Substitutions in a nanobody directed at adenylyl-sulfate kinase

A lysine on a helix near the C-terminus of the target offers a binder two kinds of chemistry: a long hydrocarbon stem to lie against and a charged tip that donates hydrogen bonds. The target is adenylyl-sulfate kinase from Bacteria candidate phyla, and the binder is a nanobody. However plausible, the structures and binding effects described here are computed, not measured.

Target sequence: MHKKTVIWITGLPGTGKTTLAKKVFSLIRLKVPAVFIDGDAVRKMTGNDLGYSVKDRIKNAYRISRLCKLLSDQGLVVVCATVSLFKEIHTWNRRNMPGLFEVFIDTPAHILHQRDRKKLYTKSKAGKITDLVGIHQSYDVPRDPHLIISNSQEKKNLLKRAQLIVESLRL

Starting nanobody, numbered sequentially along the chain: QVQLQESGGGLVQPGGSLRLSCAASGDTFSLAMVGWYRQSPGKQRELVATIERDGSIIHVYSVKGRFTISRENAKNAWYLQMNSLKPEDTGVYYCHAVTYSNRESWGQGTQVTVSS

Predicted structure:
């Protein structure tokens, strides 16, 4: 019981991070007390008081990180799905959560375009949304994630990818 | 069942290169993920990289830009090209395969030693 574990699954919008994180959570909760957190849940929990500007996204990212620390410090394994692609957040997480396990879904932009989940990229081209991370807002790639997932065909082998992540944690 | 045979390990100087190969035999049509794990002295076995049938890759960050995994589905073989080797890459490297029915197979391991 020495590791205060936070599994931080991050990537651009449309990478399938929430779907993967939910599968990881479903496996972990069979073994140990665990909670699942995503950015939308945190926004709702804090009253939807933040927008999607860079300033607001950073503020929300700190809320997510601090909640993950609060819960993991009490012995819960935390599975978190979030964009939160900011260098200052990545640095804070490493400094403040020694049990951090960071997974970066590095899906090339052309793959995201082809999949166009939730019509994010189509709506962006049509001018219907103006705050999409990776098109309208810059982002930072995690410096030293523990795992990188590349060329992911999001829906294939979801269970096996989740099992591999859980195996890597050695819970 | 699936049997795995590794090759390509050895002794190399820091900055050098090695290429590991794994050949699979038996019921190989069902291999979903194939890859490589390593066990460094005094540590638990850890993932290095896996590659799915469609080319999707999962790897640890420490090998980014230095190691490349590839897969030849027609030959039931996969490879780990290891460049810019460092002493911390020293360990036993195991090839590994998982079927679509979650059956795992492991190779016997091949020693990689990076030492001046």
């Amino acid at each position: 019981m020495h590791k205060k574990t936070v599994i931080w699954i991050t990537g651009l919008p449309g990478t399938g991070k929430t779907t993967l994180a939910k599968k990881v959570f479903s496996l972990i909760r069979l073994k140990v007390p665990a909670v699942f957190i995503d950015g939308d849940a945190v926004r709702k929990m804090t009253g939807n008081d933040l927008g999607y500007s860079v300033k607001d996204r950073i503020k929300n990212a700190y809320r997510i990180s601090r909640l993950c620390k609060l819960l993991s410090d009490q012995g819960l394994v935390v599975v978190c799905a979030t964009v939160s692609l900011f260098k200052e957040i990545h640095t804070w997480n490493r400094r403040n959560m020694p049990g951090l396990f960071e997974v970066f879904i590095d899906t090339p932009a052309h793959i995201l375009h082809q999949r166009d989940r939730k019509k994010l990229y189509t709506k962006s081209k049509a001018g219907k949304i103006t705050d999409l991370v990776g098109i309208h807002q810059s982002y930072d790639v995690p410096r030293d994630p523990h795992l990188i997932i590349s060329n992911s065909q999001e829906k294939k082998n979801l269970l096996k990818r989740a099992q591999l992540i859980v195996e890597s944690l050695r819970l | 069942q699936v049997q795995l045979q590794e090759s390509g390990g050895g002794l190399v100087q820091p900055g050098g290169s090695l290429r590991l190969s794994c050949a699979a035999s038996g019921d190989t049509f069902s291999l979903a993920m194939v890859g490589w794990y390593r066990q460094s002295p005094g540590k638990q076995r850890e993932l290095v990289a896996t590659i799915e049938r469609d080319g999707s890759i999962i790897h640890v960050y420490s090998v980014k830009g230095r190691f490349t995994i590839s897969r030849e589905n027609a030959k039931n073989a996969w490879y780990l090209q290891m460049n810019s080797l460092k002493p911390e890459d020293t360990g036993v490297y195991y090839c590994h395969a998982v079927t679509y029915s979650n059956r795992e197979s492991w190779g016997q391991g091949t020693q990689v030693t990076v030492s001046s």

That lysine is target K160, which in the starting model meets binder A32 and M33 of CDR1 and V98 and Y100 of CDR3. On the same helix, target L164 lies against binder L47, T50 and I58, and target R161 forms a salt bridge with binder E52. Alongside, binder I57 and H59 of CDR2 pair backbone to backbone with target S150 and I148.

Given V98T in CDR3, the variant is expected to bind about as well as the starting design, which is retained. Threonine replaces one methyl of valine with a hydroxyl and does not keep its contact with target K160. The backbone of binder T99 gains a hydrogen bond to that lysine, while binder Q44 leaves target R170, so gains and losses may roughly cancel.

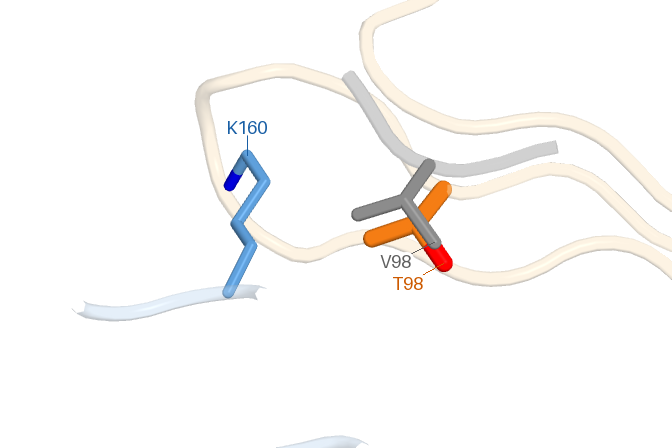
Binder substitution V98T, with the old side chain in gray, the new one in orange and target K160 in blue. Here and below, any dashes link polar atoms that lie close in one sampled model; the text follows the consensus of the predictions, so the two can differ.

With T50A in CDR2, the binder is predicted to hold the target less avidly. Threonine rests against target L164, whereas the shorter alanine scarcely reaches it, and the contact between binder Q44 and target R170 also lapses. Poorer coverage of the hydrophobic leucine is a likely cost, and T50 stays.

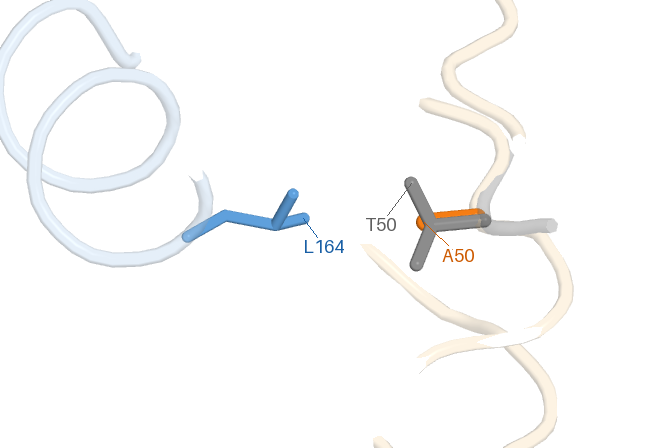
Binder substitution T50A, shown with target L164.

Applied to the starting design, M33T/D54Q disfavors binding in the model and is set aside. The long methionine lies along target K160, which threonine only grazes. In CDR2, glutamine trades the aspartate's contact with target Q153 for marginal ones with E154 and K156. Either change could be responsible, and this variant does not separate them.

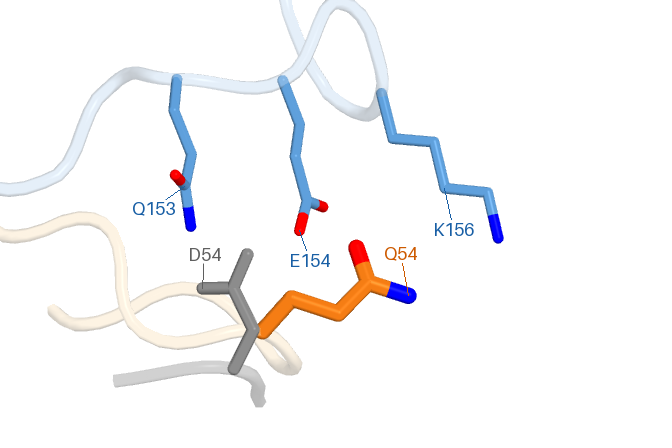
Binder substitution D54Q, shown with target Q153, E154 and K156.

Given V98I, the variant is expected to surpass the starting design in binding, and it becomes the best design so far. Although isoleucine is a carbon larger, it loses valine's contact with target K160 and finds no lasting replacement. Elsewhere, binder D54 gains a hydrogen bond to the backbone of target E154. The benefit may be indirect, since the contacts at position 98 do not explain it.

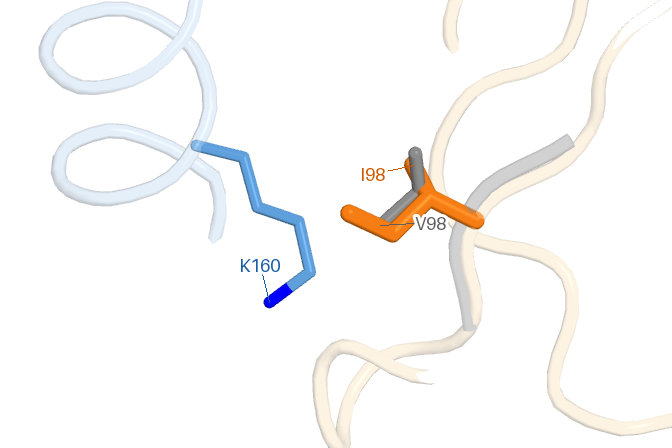
Binder substitution V98I, shown with target K160.

With M33T added to the V98I design, the binder is predicted to bind far less avidly. The methionine had lain against target K160, and without it the nanobody cannot be placed reliably on the target. A short, branched, polar side chain is probably a poor replacement for a flexible nonpolar one beside the lysine's stem, and M33 is kept.

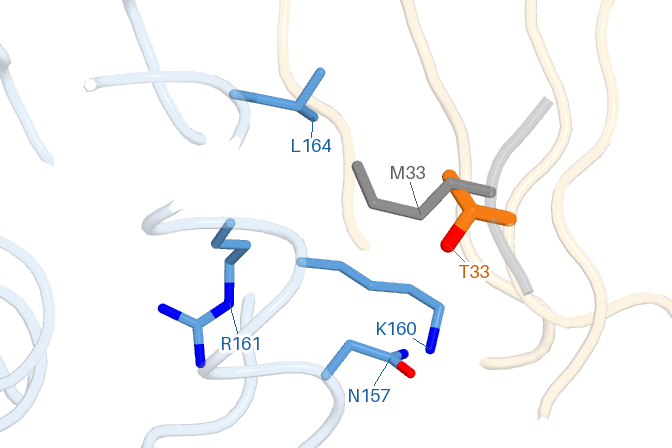
Binder substitution M33T, shown with target N157, K160, R161 and L164.

Applied to the best design so far, M33L/R53G strongly disfavors predicted binding. Leucine preserves the contact with target K160, while glycine loses only the arginine's faint contact with target E154. Binder L47 parts from target L164, and binder E52 is relieved of a repulsive approach to target E154. Altered packing or a more flexible CDR2 could explain the decline, but neither substitution can be blamed alone.

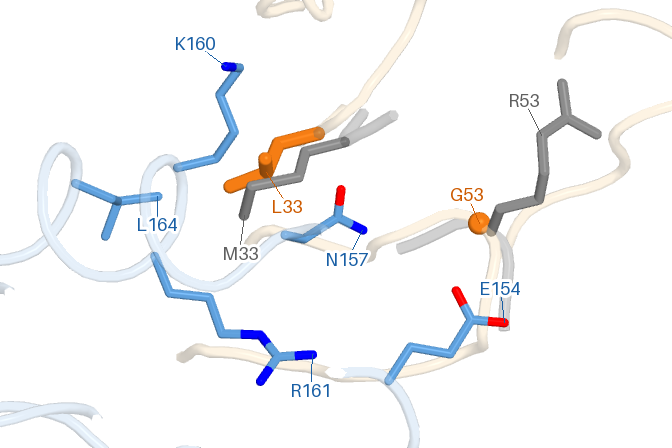
Binder substitutions M33L/R53G, shown with target E154, N157, K160, R161 and L164.

Given N102L in CDR3, the variant is expected to fall far short of the best design so far in binding. The asparagine forms a hydrogen bond with target K160, which a leucine side chain, though similar in size, cannot make. No dependable arrangement of the complex emerges, so the loss of that bond is a reasonable but unconfirmed cause.

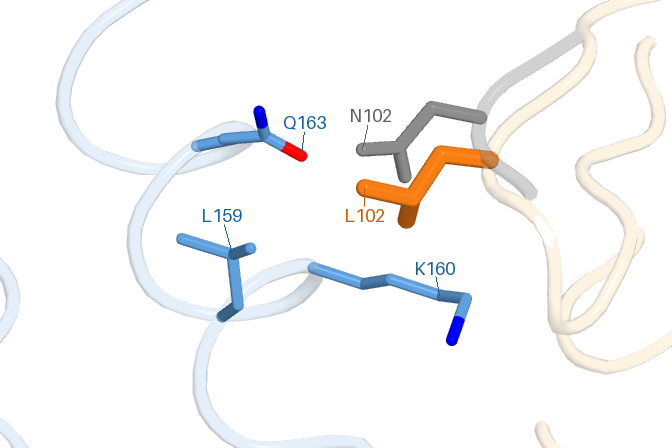
Binder substitution N102L, shown with target L159, K160 and Q163.

With E52F/D54G, modelled binding is much weaker. Phenylalanine lies against target N157, K160 and R161 but gives up the glutamate's hydrogen bond to N157 and salt bridge with R161. Glycine still bonds to target E154 through its backbone, and binder T99 gains a backbone hydrogen bond to target K160. The missing charge pair is a plausible cause, although glycine may also loosen the loop.

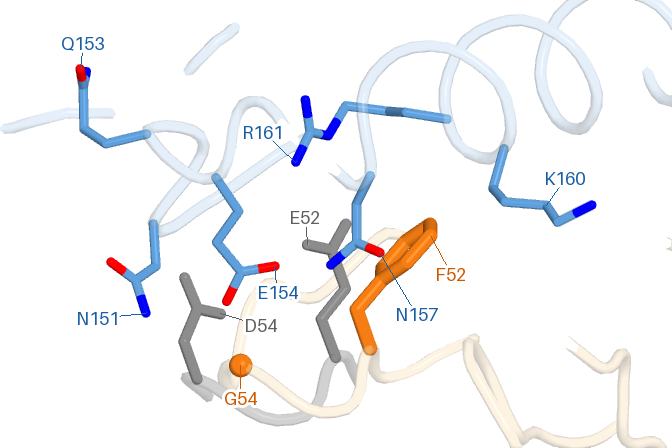
Binder substitutions E52F/D54G, shown with target residues including E154, N157, K160 and R161.

Applied to the V98I design, H59I is predicted to favor binding and is carried forward. The backbone hydrogen bond with target I148 persists, although the histidine's packing against that residue is lost, and binder E52 no longer sits near the negative charge of target E154. Isoleucine readily adopts an extended conformation, so it may steady the segment that pairs with the target's strand.

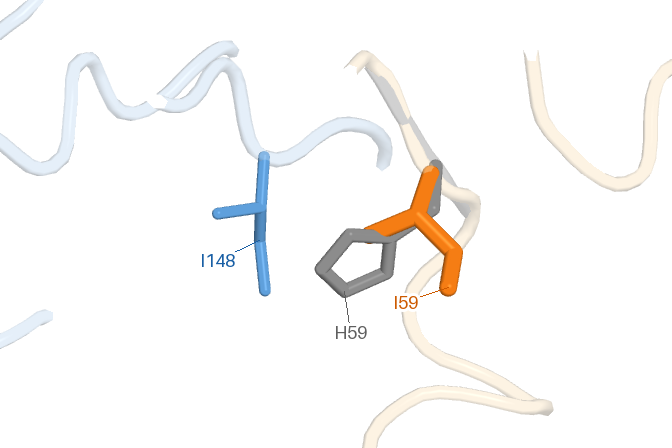
Binder substitution H59I, shown with target I148.

Given S56Y, the variant is expected to bind far less well than the V98I/H59I design. Serine only skims the target loop from S150 to Q153. Tyrosine presses against target I149, S152 and R161, and binder Y61 gains a backbone pairing with target H146. The added contacts do not account for the decline, though the large ring may crowd the space beside target R161.

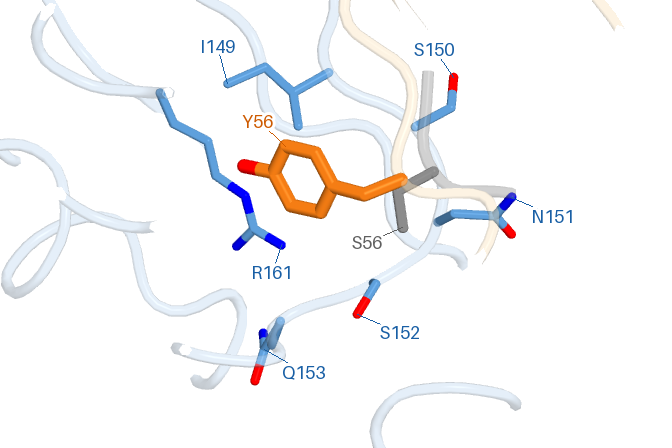
Binder substitution S56Y, shown with target I149 to Q153 and R161.

With I58N/Y100D, the binder is predicted to hold the target more avidly, and both substitutions join the best design so far. Asparagine keeps the isoleucine's contacts with target I149 and L164, loses those with L147 and R161, and adds a hydrogen bond to the backbone of S150. In CDR3, tyrosine had brushed target K156, N157 and K160, and aspartate brushes only K160, whose positive charge it may complement. Elsewhere, binder M33 reaches target L164, binder Y37 settles against target E167, and binder Y61 pairs with the backbone of target H146. The gain belongs to the two substitutions jointly.

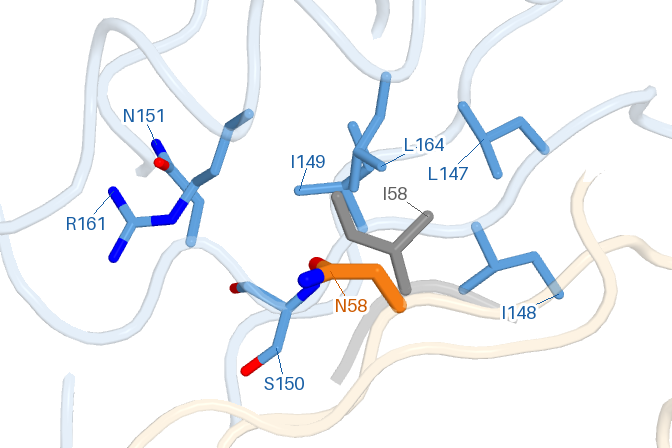
Binder substitution I58N, shown with target residues including L147, I149, S150, R161 and L164.

Applied to this new design, I57L disfavors computed binding. Leucine keeps the backbone pairing with target S150 and adds a further hydrogen bond to it. However, binder Y37 loses its packing against target E167, and binder E104 comes near that similarly charged residue. These shifts may be the cost, or leucine, lacking isoleucine's beta branch, may support the extended backbone less well.

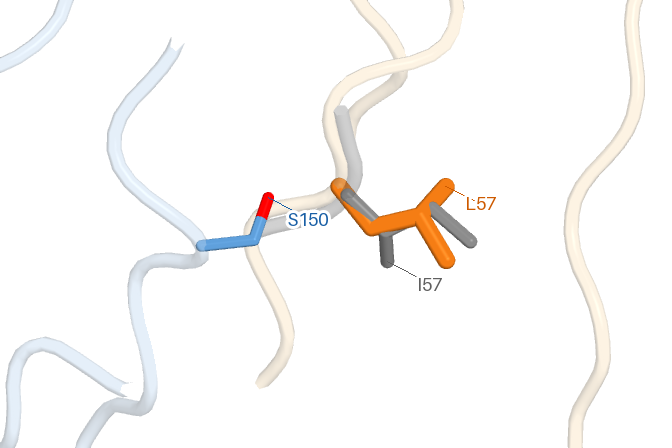
Binder substitution I57L, shown with target S150.

Given T50L/I57W, expected binding falls far below that of the best design so far. Both substitutions add bulk, one where threonine meets target L164 and the other where isoleucine pairs with the backbone of target S150. Crowding is conceivable, but the modelled complex is too uncertain to reveal new contacts or to assign the loss to either position.

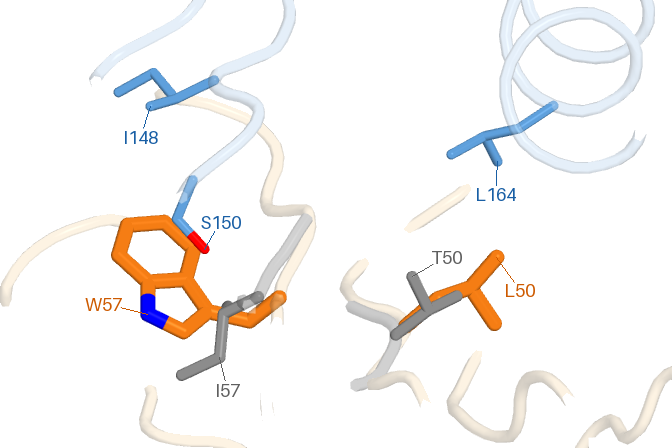
Binder substitutions T50L/I57W, shown with target I148, S150 and L164.

With E52F/I59H, the binder is predicted to bind far less avidly. The variant removes the glutamate that bonds to target N157 and R161 and restores the less favored histidine opposite target I148, and its placement on the target is unreliable. Both variants carrying E52F fare badly, which suggests that the salt bridge matters, although neither isolates it.

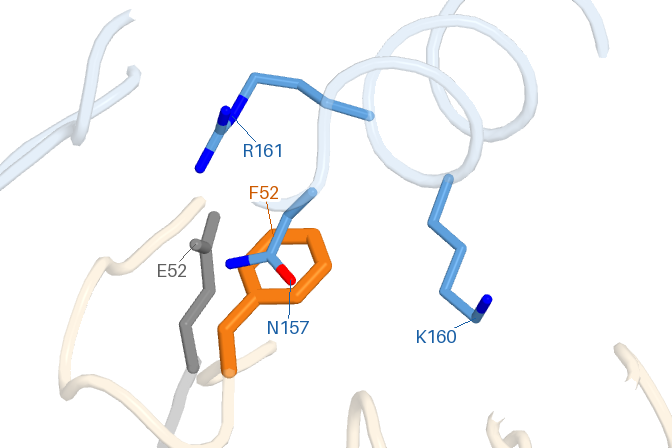
Binder substitution E52F, shown with target N157, K160 and R161.

Applied to the best design so far, N102Q disfavors binding in the model. Glutamine carries the same amide one carbon farther out, and the hydrogen bond to target K160 gives way to glancing contacts with L159 and K160. A salt bridge between binder K64 and target D106 is also lost. Taken with N102L, this suggests that both polarity and reach matter here.

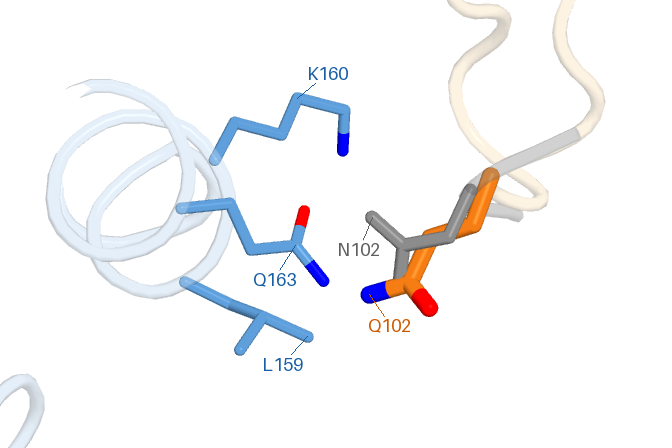
Binder substitution N102Q, shown with target L159, K160 and Q163.

Given R53K, the variant is expected roughly to equal the best design so far in binding, and it is not adopted. Arginine sits near the positive charge of target K156, whereas lysine makes no persistent contact. Any relief from repulsion may be offset by the loss of a hydrogen bond between binder D54 and target S152.

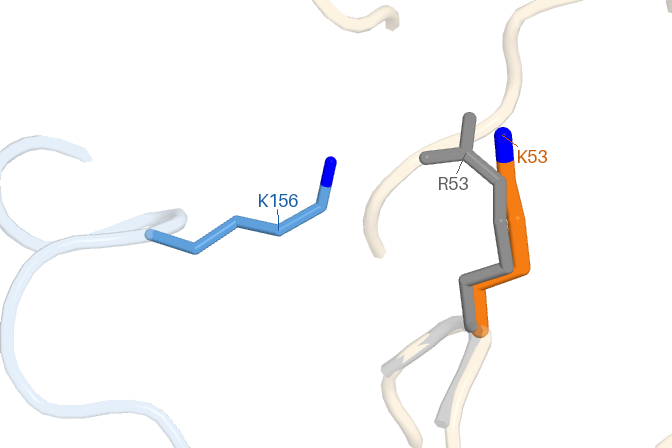
Binder substitution R53K, shown with target K156.

With S56A, the binder is predicted to bind much as before, and serine is retained. Its light contacts with target S150 and S152 give way to a methyl group resting on S152. The hydroxyl appears dispensable, and the contrast with S56Y suggests that small size is the main requirement.

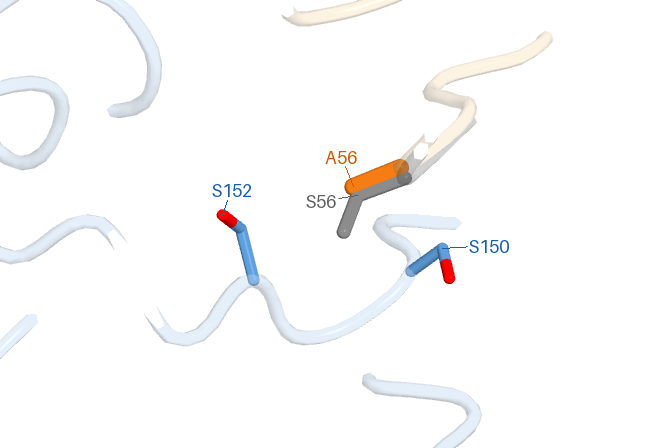
Binder substitution S56A, shown with target S150 and S152.

Applied to the best design so far, D100S is predicted to disfavor binding. Aspartate and serine both make only slight contact with target K160, but the variant loses the salt bridge between binder K64 and target D106. The local contacts explain little. Because charges attract without touching, aspartate may offer the lysine something that neither serine nor the original tyrosine can.

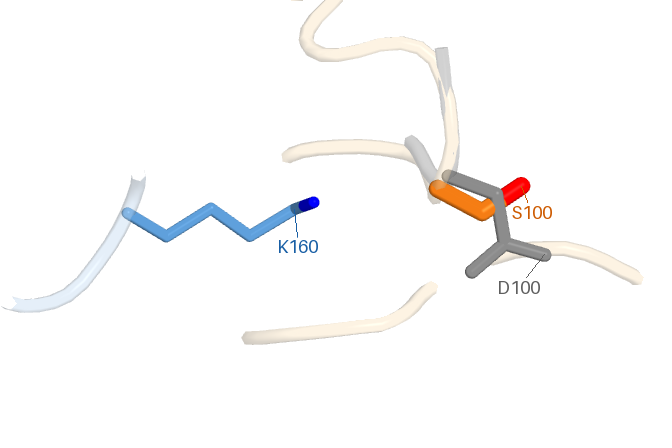
Binder substitution D100S, shown with target K160.

The best design overall carries I58N/H59I/V98I/Y100D. It is predicted to bind far better than the starting nanobody, and its interface is modelled with confidence.

Final sequence: QVQLQESGGGLVQPGGSLRLSCAASGDTFSLAMVGWYRQSPGKQRELVATIERDGSINIVYSVKGRFTISRENAKNAWYLQMNSLKPEDTGVYYCHAITDSNRESWGQGTQVTVSS

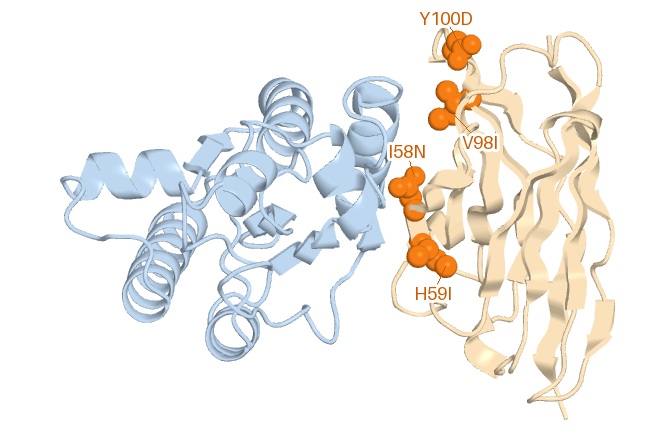
The final complex, with the target in pale blue, the binder in pale orange and the side chains that differ from the start as orange spheres.

The predictions favor a binder that serves both parts of target K160, with nonpolar side chains at binder M33 and I98, which meets the lysine in the final model, and hydrogen bonds from the T99 backbone and the short amide of N102. An acidic residue nearby at binder position 100 appears helpful. Along the same helix, the models favor binder E52 opposite target N157 and R161, and coverage of target L164 by binder M33, L47, T50 and N58.

At the target's strand, the predictions favor isoleucines at binder positions 57 and 59, whose backbones pair with target S150 and I148, and a small residue at position 56. The binder's framework extends the interface, with Y61 against target R143 to H146, and Y37, Q44 and K64 meeting target E167, R170 and D106, respectively. The changes to avoid are trimming binder M33 or T50, placing a large ring at position 56, lengthening or removing the amide of N102 and, probably, removing the charge at E52 or D100. Additional contacts alone do not ensure better predicted binding.